User: A lysine projects from a short helix in my target, the putative histone H1-like HC2 from Oxalobacteraceae, among alanines and leucines. How does a nanobody meet that surface?

Target sequence: MPSGKPTSGIKSLPDSKAKVKKAKLVRDSFTMPADEYQVLGDVKKLFLKAGLEVKKSELLRVGVALIRDLDLANLKLAVASLPPVKAGRPKKEK

Starting nanobody: EVQLLESGGGLVQPGGSLRLSCAASGRITEGAIMAWFRQAPGKERELVSEIIRGFPIEYADSVKGRFTISRDNSKNTLYLQMNSLKPEDTAVYYCNARDLVGGRFYEYWGQGTLVTVSS

Co-folded model of the target and the binder:
Amino acid sequence: MPSGKPTSGIKSLPDSKAKVKKAKLVRDSFTMPADEYQVLGDVKKLFLKAGLEVKKSELLRVGVALIRDLDLANLKLAVASLPPVKAGRPKKEK
Amino acid sequence: EVQLLESGGGLVQPGGSLRLSCAASGRITEGAIMAWFRQAPGKERELVSEIIRGFPIEYADSVKGRFTISRDNSKNTLYLQMNSLKPEDTAVYYCNARDLVGGRFYEYWGQGTLVTVSS
Repeated sequence: MPSGKPTSGIKSLPDSKAKVKKAKLVRDSFTMPADEYQVLGDVKKLFLKAGLEVKKSELLRVGVALIRDLDLANLKLAVASLPPVKAGRPKKEK
Repeated sequence: EVQLLESGGGLVQPGGSLRLSCAASGRITEGAIMAWFRQAPGKERELVSEIIRGFPIEYADSVKGRFTISRDNSKNTLYLQMNSLKPEDTAVYYCNARDLVGGRFYEYWGQGTLVTVSS
């Protein structure tokens, strides 16, 4: 079950003194059914209608954050709930 | 709303067999986890067996080789074939379903069906 993040009682740091460590970035590629991939585009359009812009990569990071909070039983349920794809060798994606 | 209704319980002698059924009213997706649990008097409810699409079927050690779970999606029904029944199998047997629909997790329980194994 996802949980809400508590609001910190600490005010933001002063402008000039905090250093934020640069996160390591990992690059990879994956394939998925086109209708599932389209959800990323649909959500971007929803944000644009509200005057906001988000990146597809940010939407994927939201998805990863949500699955991080699931226990094994719910992870299995989520995987089992995906529509099946055709059996066979994975295809290369460009 | 989804409702689960168990049937097939009863009194049976040791070594006998029973087949439990769990009919679901309402929509449960094919990807849902469906399971049988049981609770003997004075004990905690324990998992007997579960089906998860794409994963191996699991059985409690105490029932392996004797019980068989199956699911018929066209009839929206879960079954438990119980063979070689023992007095320690005496319990109320509950049907359970867990589903993920529209990004939300749902859990449903039946009312239970009593199985008594006694001479």

Model: That lysine is Lys76. The nanobody's CDR2 surrounds it, while CDR1 and CDR3 meet nearby Leu77. Numbering is sequential along each chain, without an antibody scheme. Every structure and outcome here is computed, and none is measured.

User: Replacing the nanobody's Gly31 to Trp, in CDR1, makes a better binder. Agree or disagree?

Model: Agree, it is predicted to bind better. Glycine only grazes the target's Leu77, Ala80 and Ser81, whereas tryptophan rests against the last two, whose small side chains probably leave room for its ring. The binder's Glu50 also gains a salt bridge to Lys76. This becomes the parent sequence, the design that variants are built from and compared with.

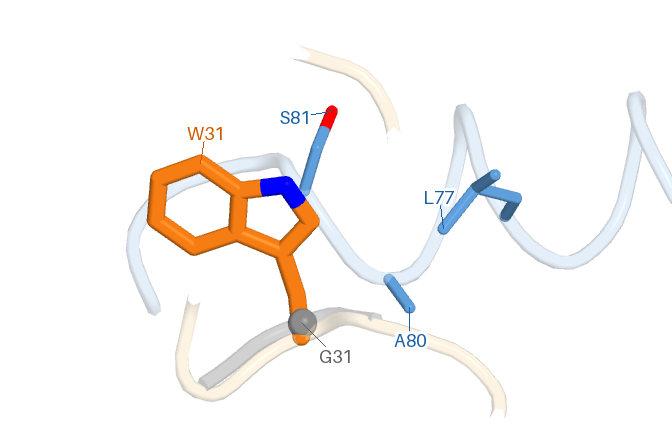
Gly31 to Trp beside Leu77, Ala80 and Ser81, with the old side chain gray, the new orange and target residues blue. Dashes in these pictures mark polar contacts in a single prediction; the text follows the consensus of the predictions, so the two can differ.

User: Does Phe105 to Asn with Tyr108 to His, both in CDR3, enhance affinity?

Model: No, predicted affinity is diminished. Phenylalanine covers the target's Leu70, Asn74 and Leu77; the smaller, polar asparagine just brushes the last two. Binder position 108 has no steady contact either way. The pose moves and Glu50's salt bridge disappears.

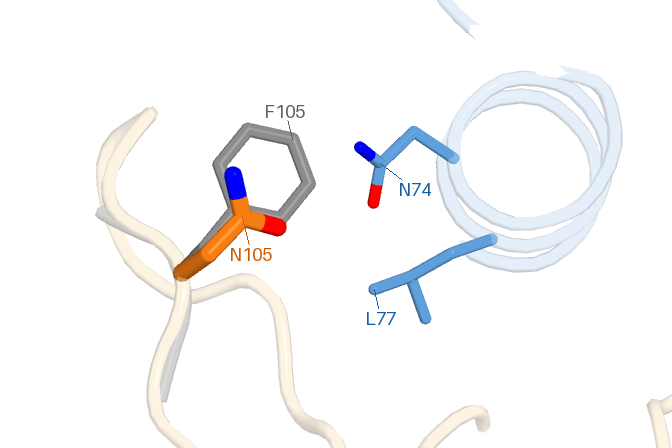
Phe105 to Asn near target Asn74 and Leu77.

User: With Arg53 to Ala in CDR2 and Tyr108 to Leu, does the nanobody bind less well?

Model: Yes, far less well in the predictions. Arginine hydrogen-bonds to the target backbone at Ala80 and Leu82, which an alanine side chain cannot do. However, the variant has no reliable placement, and the two replacements' effects cannot be separated.

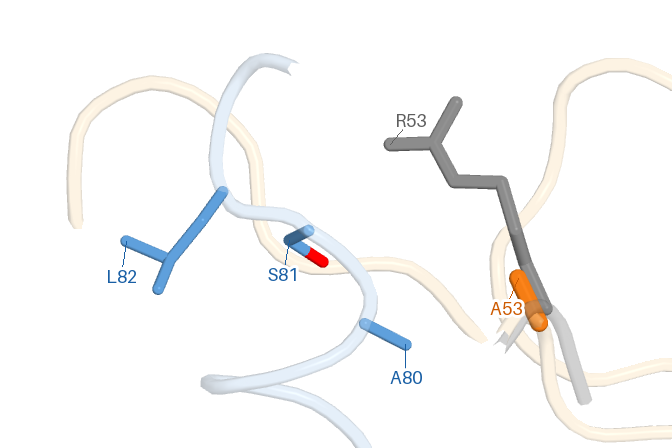
Arg53 to Ala near target Ala80, Ser81 and Leu82.

User: Glu58 to Phe in CDR2, with Phe105 to Ser, improves binding. Agree?

Model: Disagree; predicted binding is far worse. The binder gives up both a charge paired with the target's Lys76 and the ring covering Leu70, Asn74 and Leu77. Either could matter, and the new pose is uncertain.

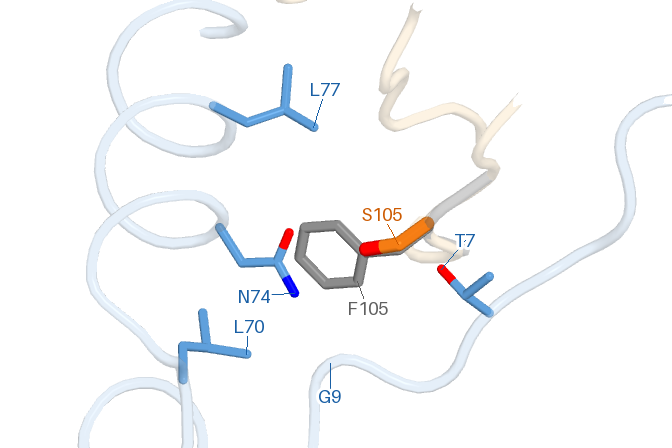
Phe105 to Ser near target Leu70, Asn74 and Leu77.

User: Does Phe105 to Ile alone raise affinity?

Model: No, computed affinity falls. Isoleucine retains the target's Asn74 and Leu77 but misses Leu70. The pose shifts, bringing the binder's Arg98 against Leu77 and breaking Glu50's salt bridge. Hydrophobicity alone seems insufficient without the ring's reach.

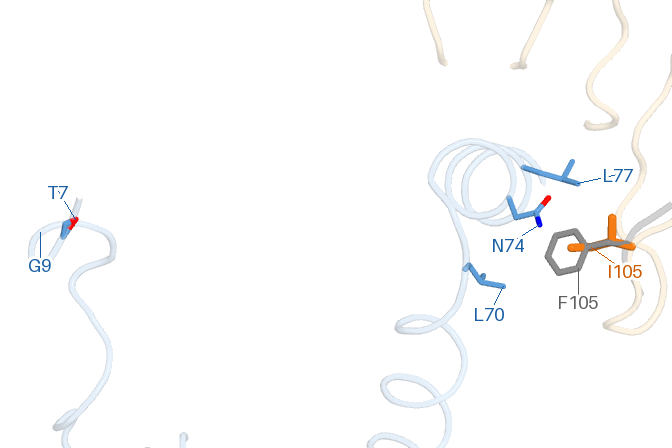
Phe105 to Ile near target Leu70, Asn74 and Leu77.

User: Is binding weaker with Arg98 to Lys, in CDR3, and Phe105 to His?

Model: Yes, it is modelled as weaker, with no dependable pose. Lysine keeps the charge but lacks the guanidinium group of arginine, which hydrogen-bonds to the target's Asn74. Histidine is smaller and more polar than phenylalanine. Either difference might contribute.

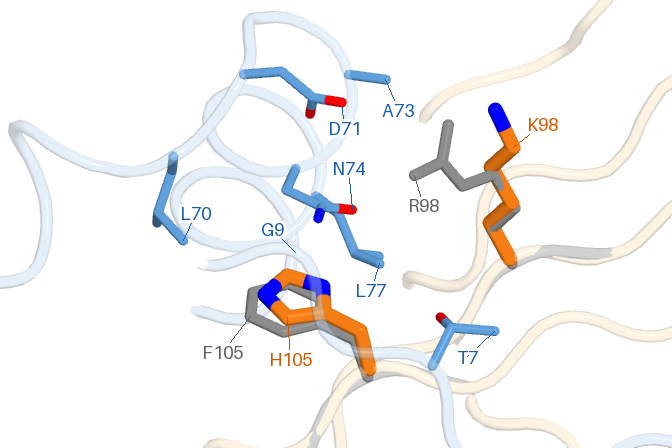
Arg98 to Lys and Phe105 to His near target Leu70, Asn74 and Leu77.

User: Arg98 to Val by itself gives a better binder. Agree or disagree?

Model: Disagree; it is expected to bind worse. Valine leans on the target's Leu77 but cannot hydrogen-bond to Asn74. The nanobody shifts and loses Glu50's salt bridge, suggesting that arginine helps hold it in position.

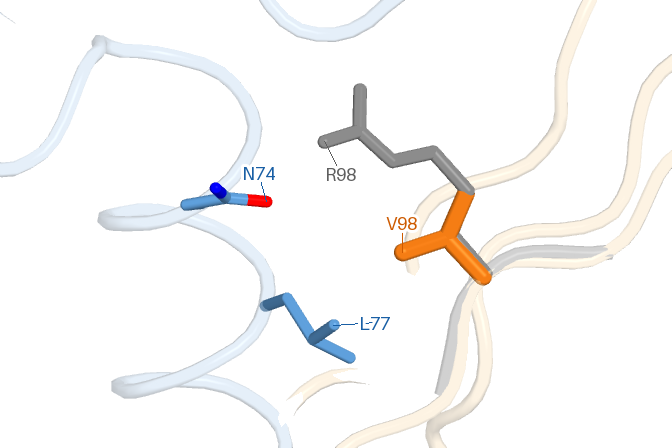
Arg98 to Val near target Asn74 and Leu77.

User: Is affinity enhanced by Phe105 to Ser on its own?

Model: No, it is predicted to drop. The pose is unresolved, but serine is probably too small and polar to cover the target's Leu70 and Leu77. The decline is larger when Glu58 to Phe accompanies it, hinting that this glutamate matters too.

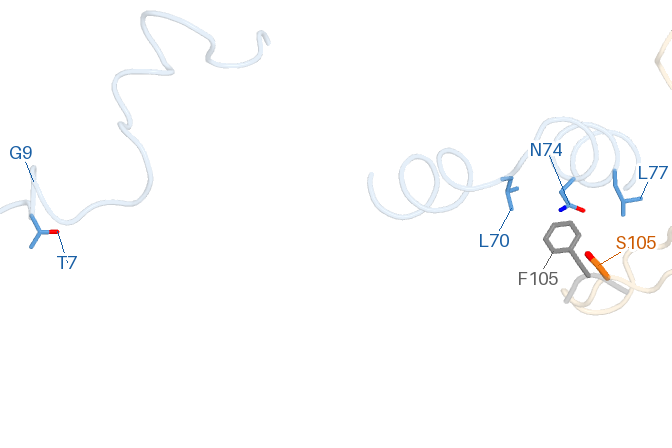
Phe105 to Ser beside target Leu70, Asn74 and Leu77.

User: Does Phe55 to Tyr in CDR2, with Phe105 to Leu, bind less well?

Model: Yes, less well by computation. The binder's Phe55 lies against the target's Lys76 and Val79, and tyrosine adds a hydroxyl to that ring. Leucine removes the ring at 105. Without a trustworthy pose, the cause remains open.

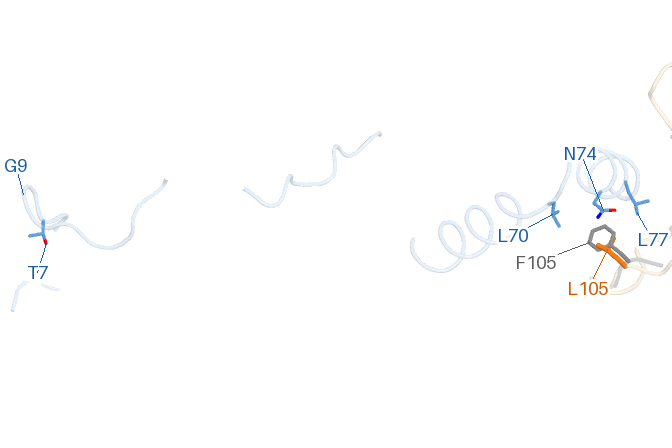
Phe105 to Leu near target Leu70, Asn74 and Leu77.

User: Arg98 to Trp with Tyr108 to Trp strengthens binding. Agree?

Model: Disagree; modelled binding is much worse. A rigid, uncharged ring may substitute poorly for the arginine bonded to the target's Asn74. Tyr108 has no steady contact to lose, though added bulk could matter. The variant cannot be placed reliably.

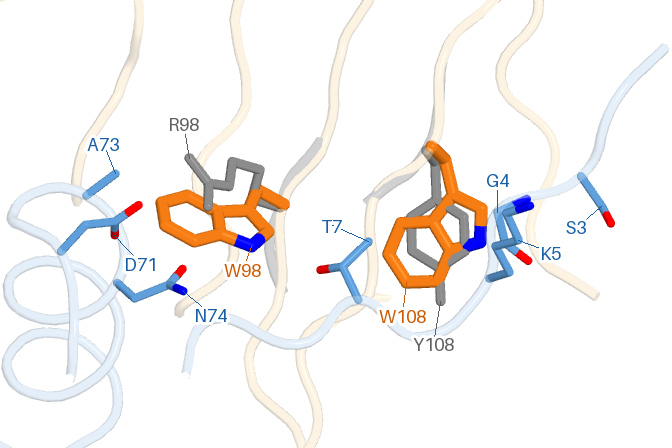
Arg98 to Trp and Tyr108 to Trp with target Asp71, Ala73 and Asn74.

User: Does Ile33 to Lys in CDR1, with Tyr108 to Leu, improve affinity?

Model: No, expected affinity is lower. In the parent sequence, isoleucine contacts the target's Ala73 and Leu77. A charge plausibly suits that nonpolar patch poorly, but the pose is uncertain and the second replacement may contribute.

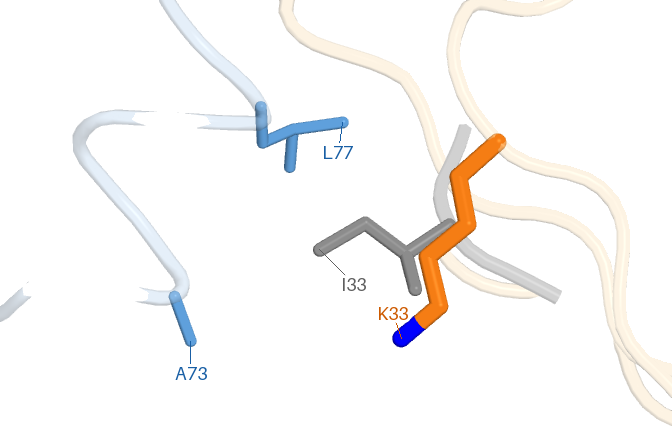
Ile33 to Lys near target Ala73 and Leu77.

User: Do Ile33 to Leu and, in CDR2, Ile52 to Val weaken binding?

Model: No, this variant is predicted to bind far better. Leucine keeps the target's Ala73 while releasing Leu77, valine stays against Lys76, and the binder's Arg98 gains contact with Ala73. Reshaping and trimming may ease the fit, but these modest contact changes hardly explain so large a gain. Neither replacement can take sole credit, and both enter the parent sequence.

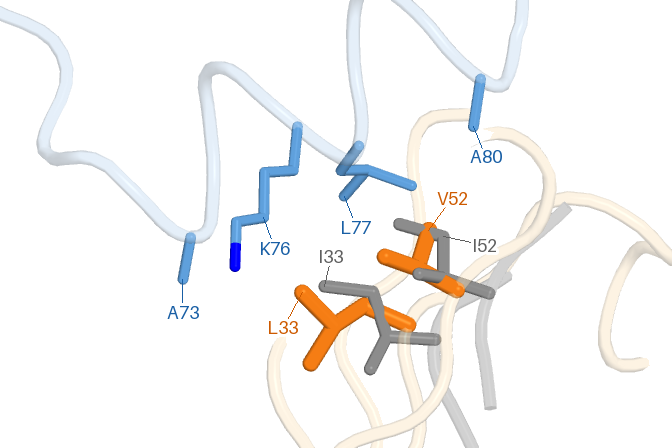
Ile33 to Leu and Ile52 to Val near target Ala73, Lys76, Leu77 and Ala80.

User: Arg53 to Val makes a better binder than that. Agree or disagree?

Model: Disagree; the predictions are about equal. A hydrogen bond to the backbone of the target's Ala80 gives way to nonpolar contact with the same residue, apparently an even trade. The parent sequence keeps arginine.

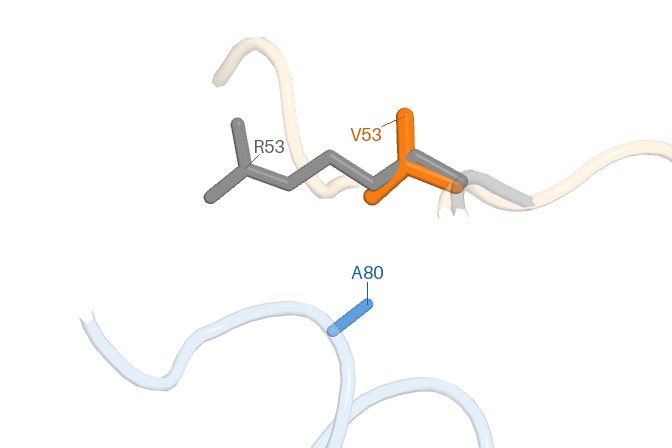
Arg53 to Val beside target Ala80.

User: Does Leu100 to Gly, in CDR3, enhance affinity?

Model: No, computed affinity is diminished. Leucine sits against the target's Leu77 and Ala78, while glycine only skims Leu77 and Ser81. The binder's Leu33 picks up Lys76 and Phe105 picks up Ala78, seemingly too little to offset the lost hydrophobic cover.

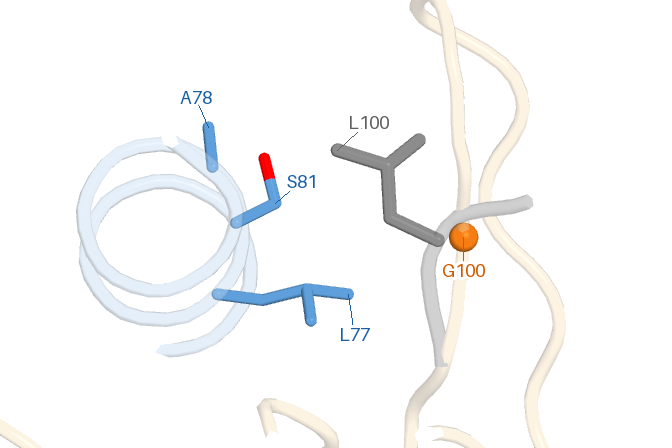
Leu100 to Gly near target Leu77, Ala78 and Ser81.

User: Does Glu50 to Asp in CDR2, with Leu100 to Pro, bind less well?

Model: Yes, predicted binding is far weaker. Aspartate still pairs with the target's Lys76, and proline keeps Leu77 but loses Ala78. The binder's Phe105 reaches Ala78 instead, and Arg98 presses against Asn74. A shorter acid or a constrained loop could be costly; the contacts alone don't explain the size of the drop.

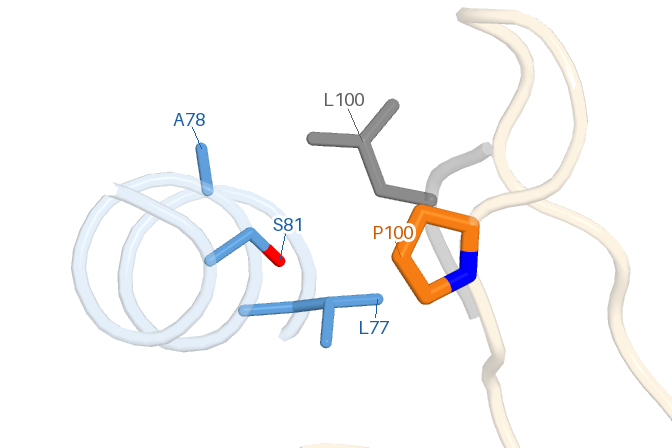
Leu100 to Pro near target Leu77, Ala78 and Ser81.

User: Leu33 to Ser with Phe105 to His binds better. Agree?

Model: Disagree; it is modelled as far worse. Both new side chains merely graze the target's Leu77, leaving Ala73, Leu70 and Asn74 behind. The pose moves: the binder's Ala32 takes over Ala80 and Ser81 from Trp31, Arg53 leans on Ala80, and Glu50's salt bridge breaks. Losing two hydrophobic supports probably unseats the nanobody.

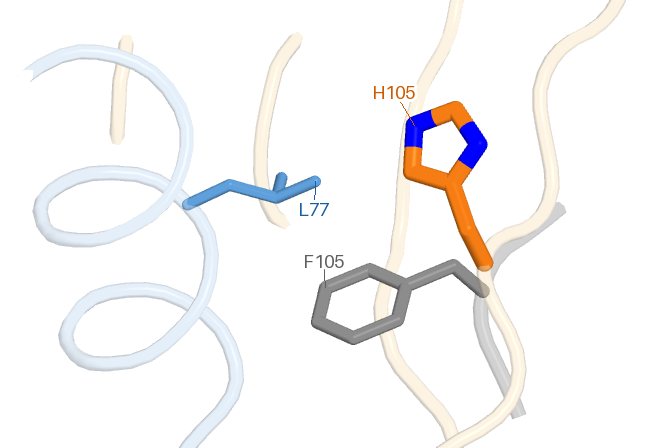
Phe105 to His near target Leu77.

User: Is affinity higher with Trp31 to Gly and Val52 to Leu?

Model: No, it is predicted to be much lower. Glycine abandons the target's Ala80 and Ser81 and scarcely reaches Leu77. Leucine extends from Lys76 to Leu77 and Ala80, and the binder's Phe55 gains Ala80, but Arg53 loses its backbone hydrogen bond. The missing ring fits the earlier result at 31, and crowding at 52 may add to the loss.

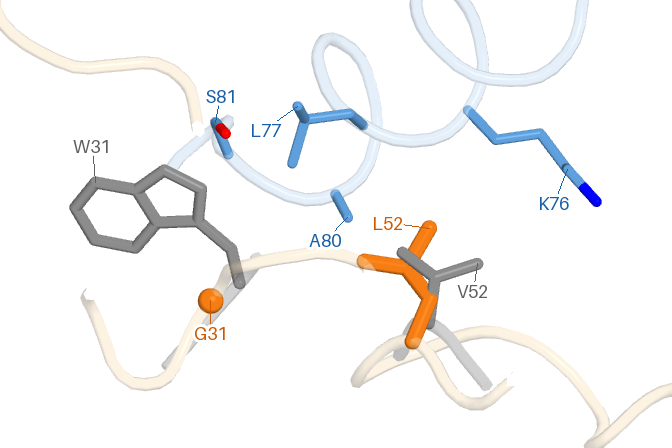
Trp31 to Gly and Val52 to Leu near target Lys76, Leu77, Ala80 and Ser81.

User: Which design comes out best, and what does this target want?

Model: The best carries Gly31 to Trp, Ile33 to Leu and Ile52 to Val. It is predicted to bind far better than the starting nanobody, with moderate confidence in the interface.

Final sequence: EVQLLESGGGLVQPGGSLRLSCAASGRITEWALMAWFRQAPGKERELVSEIVRGFPIEYADSVKGRFTISRDNSKNTLYLQMNSLKPEDTAVYYCNARDLVGGRFYEYWGQGTLVTVSS

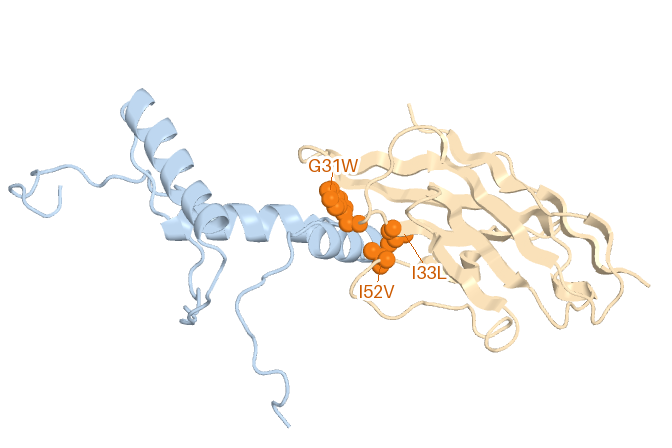
The final complex, with the target pale blue, the binder pale orange and side chains that differ from the start as orange spheres.

The predictions favor hydrophobic cover along the target's helix: the binder's Trp31 over Ala80 and Ser81, Leu100 over Leu77 and Ala78, and Phe105 across Leu70, Asn74 and Leu77. They also favor Leu33 against Ala73 together with compact Val52 against Lys76.

Around that lysine, the modelled design holds two acids, Glu50 and Glu58, plus Phe55, which also meets the target's Val79; none of these three is replaced alone. The binder's Arg98 supplies a long, charged side chain that hydrogen-bonds to Asn74, touches Ala73 and forms a salt bridge with Asp71. Position 53 accepts arginine or valine.

The predictions argue against giving up Phe105 or Arg98 and against stripping the side chain from 31 or 100. More tentatively, since the evidence comes from paired replacements, they disfavor polar residues at 33, leucine at 52 and proline at 100.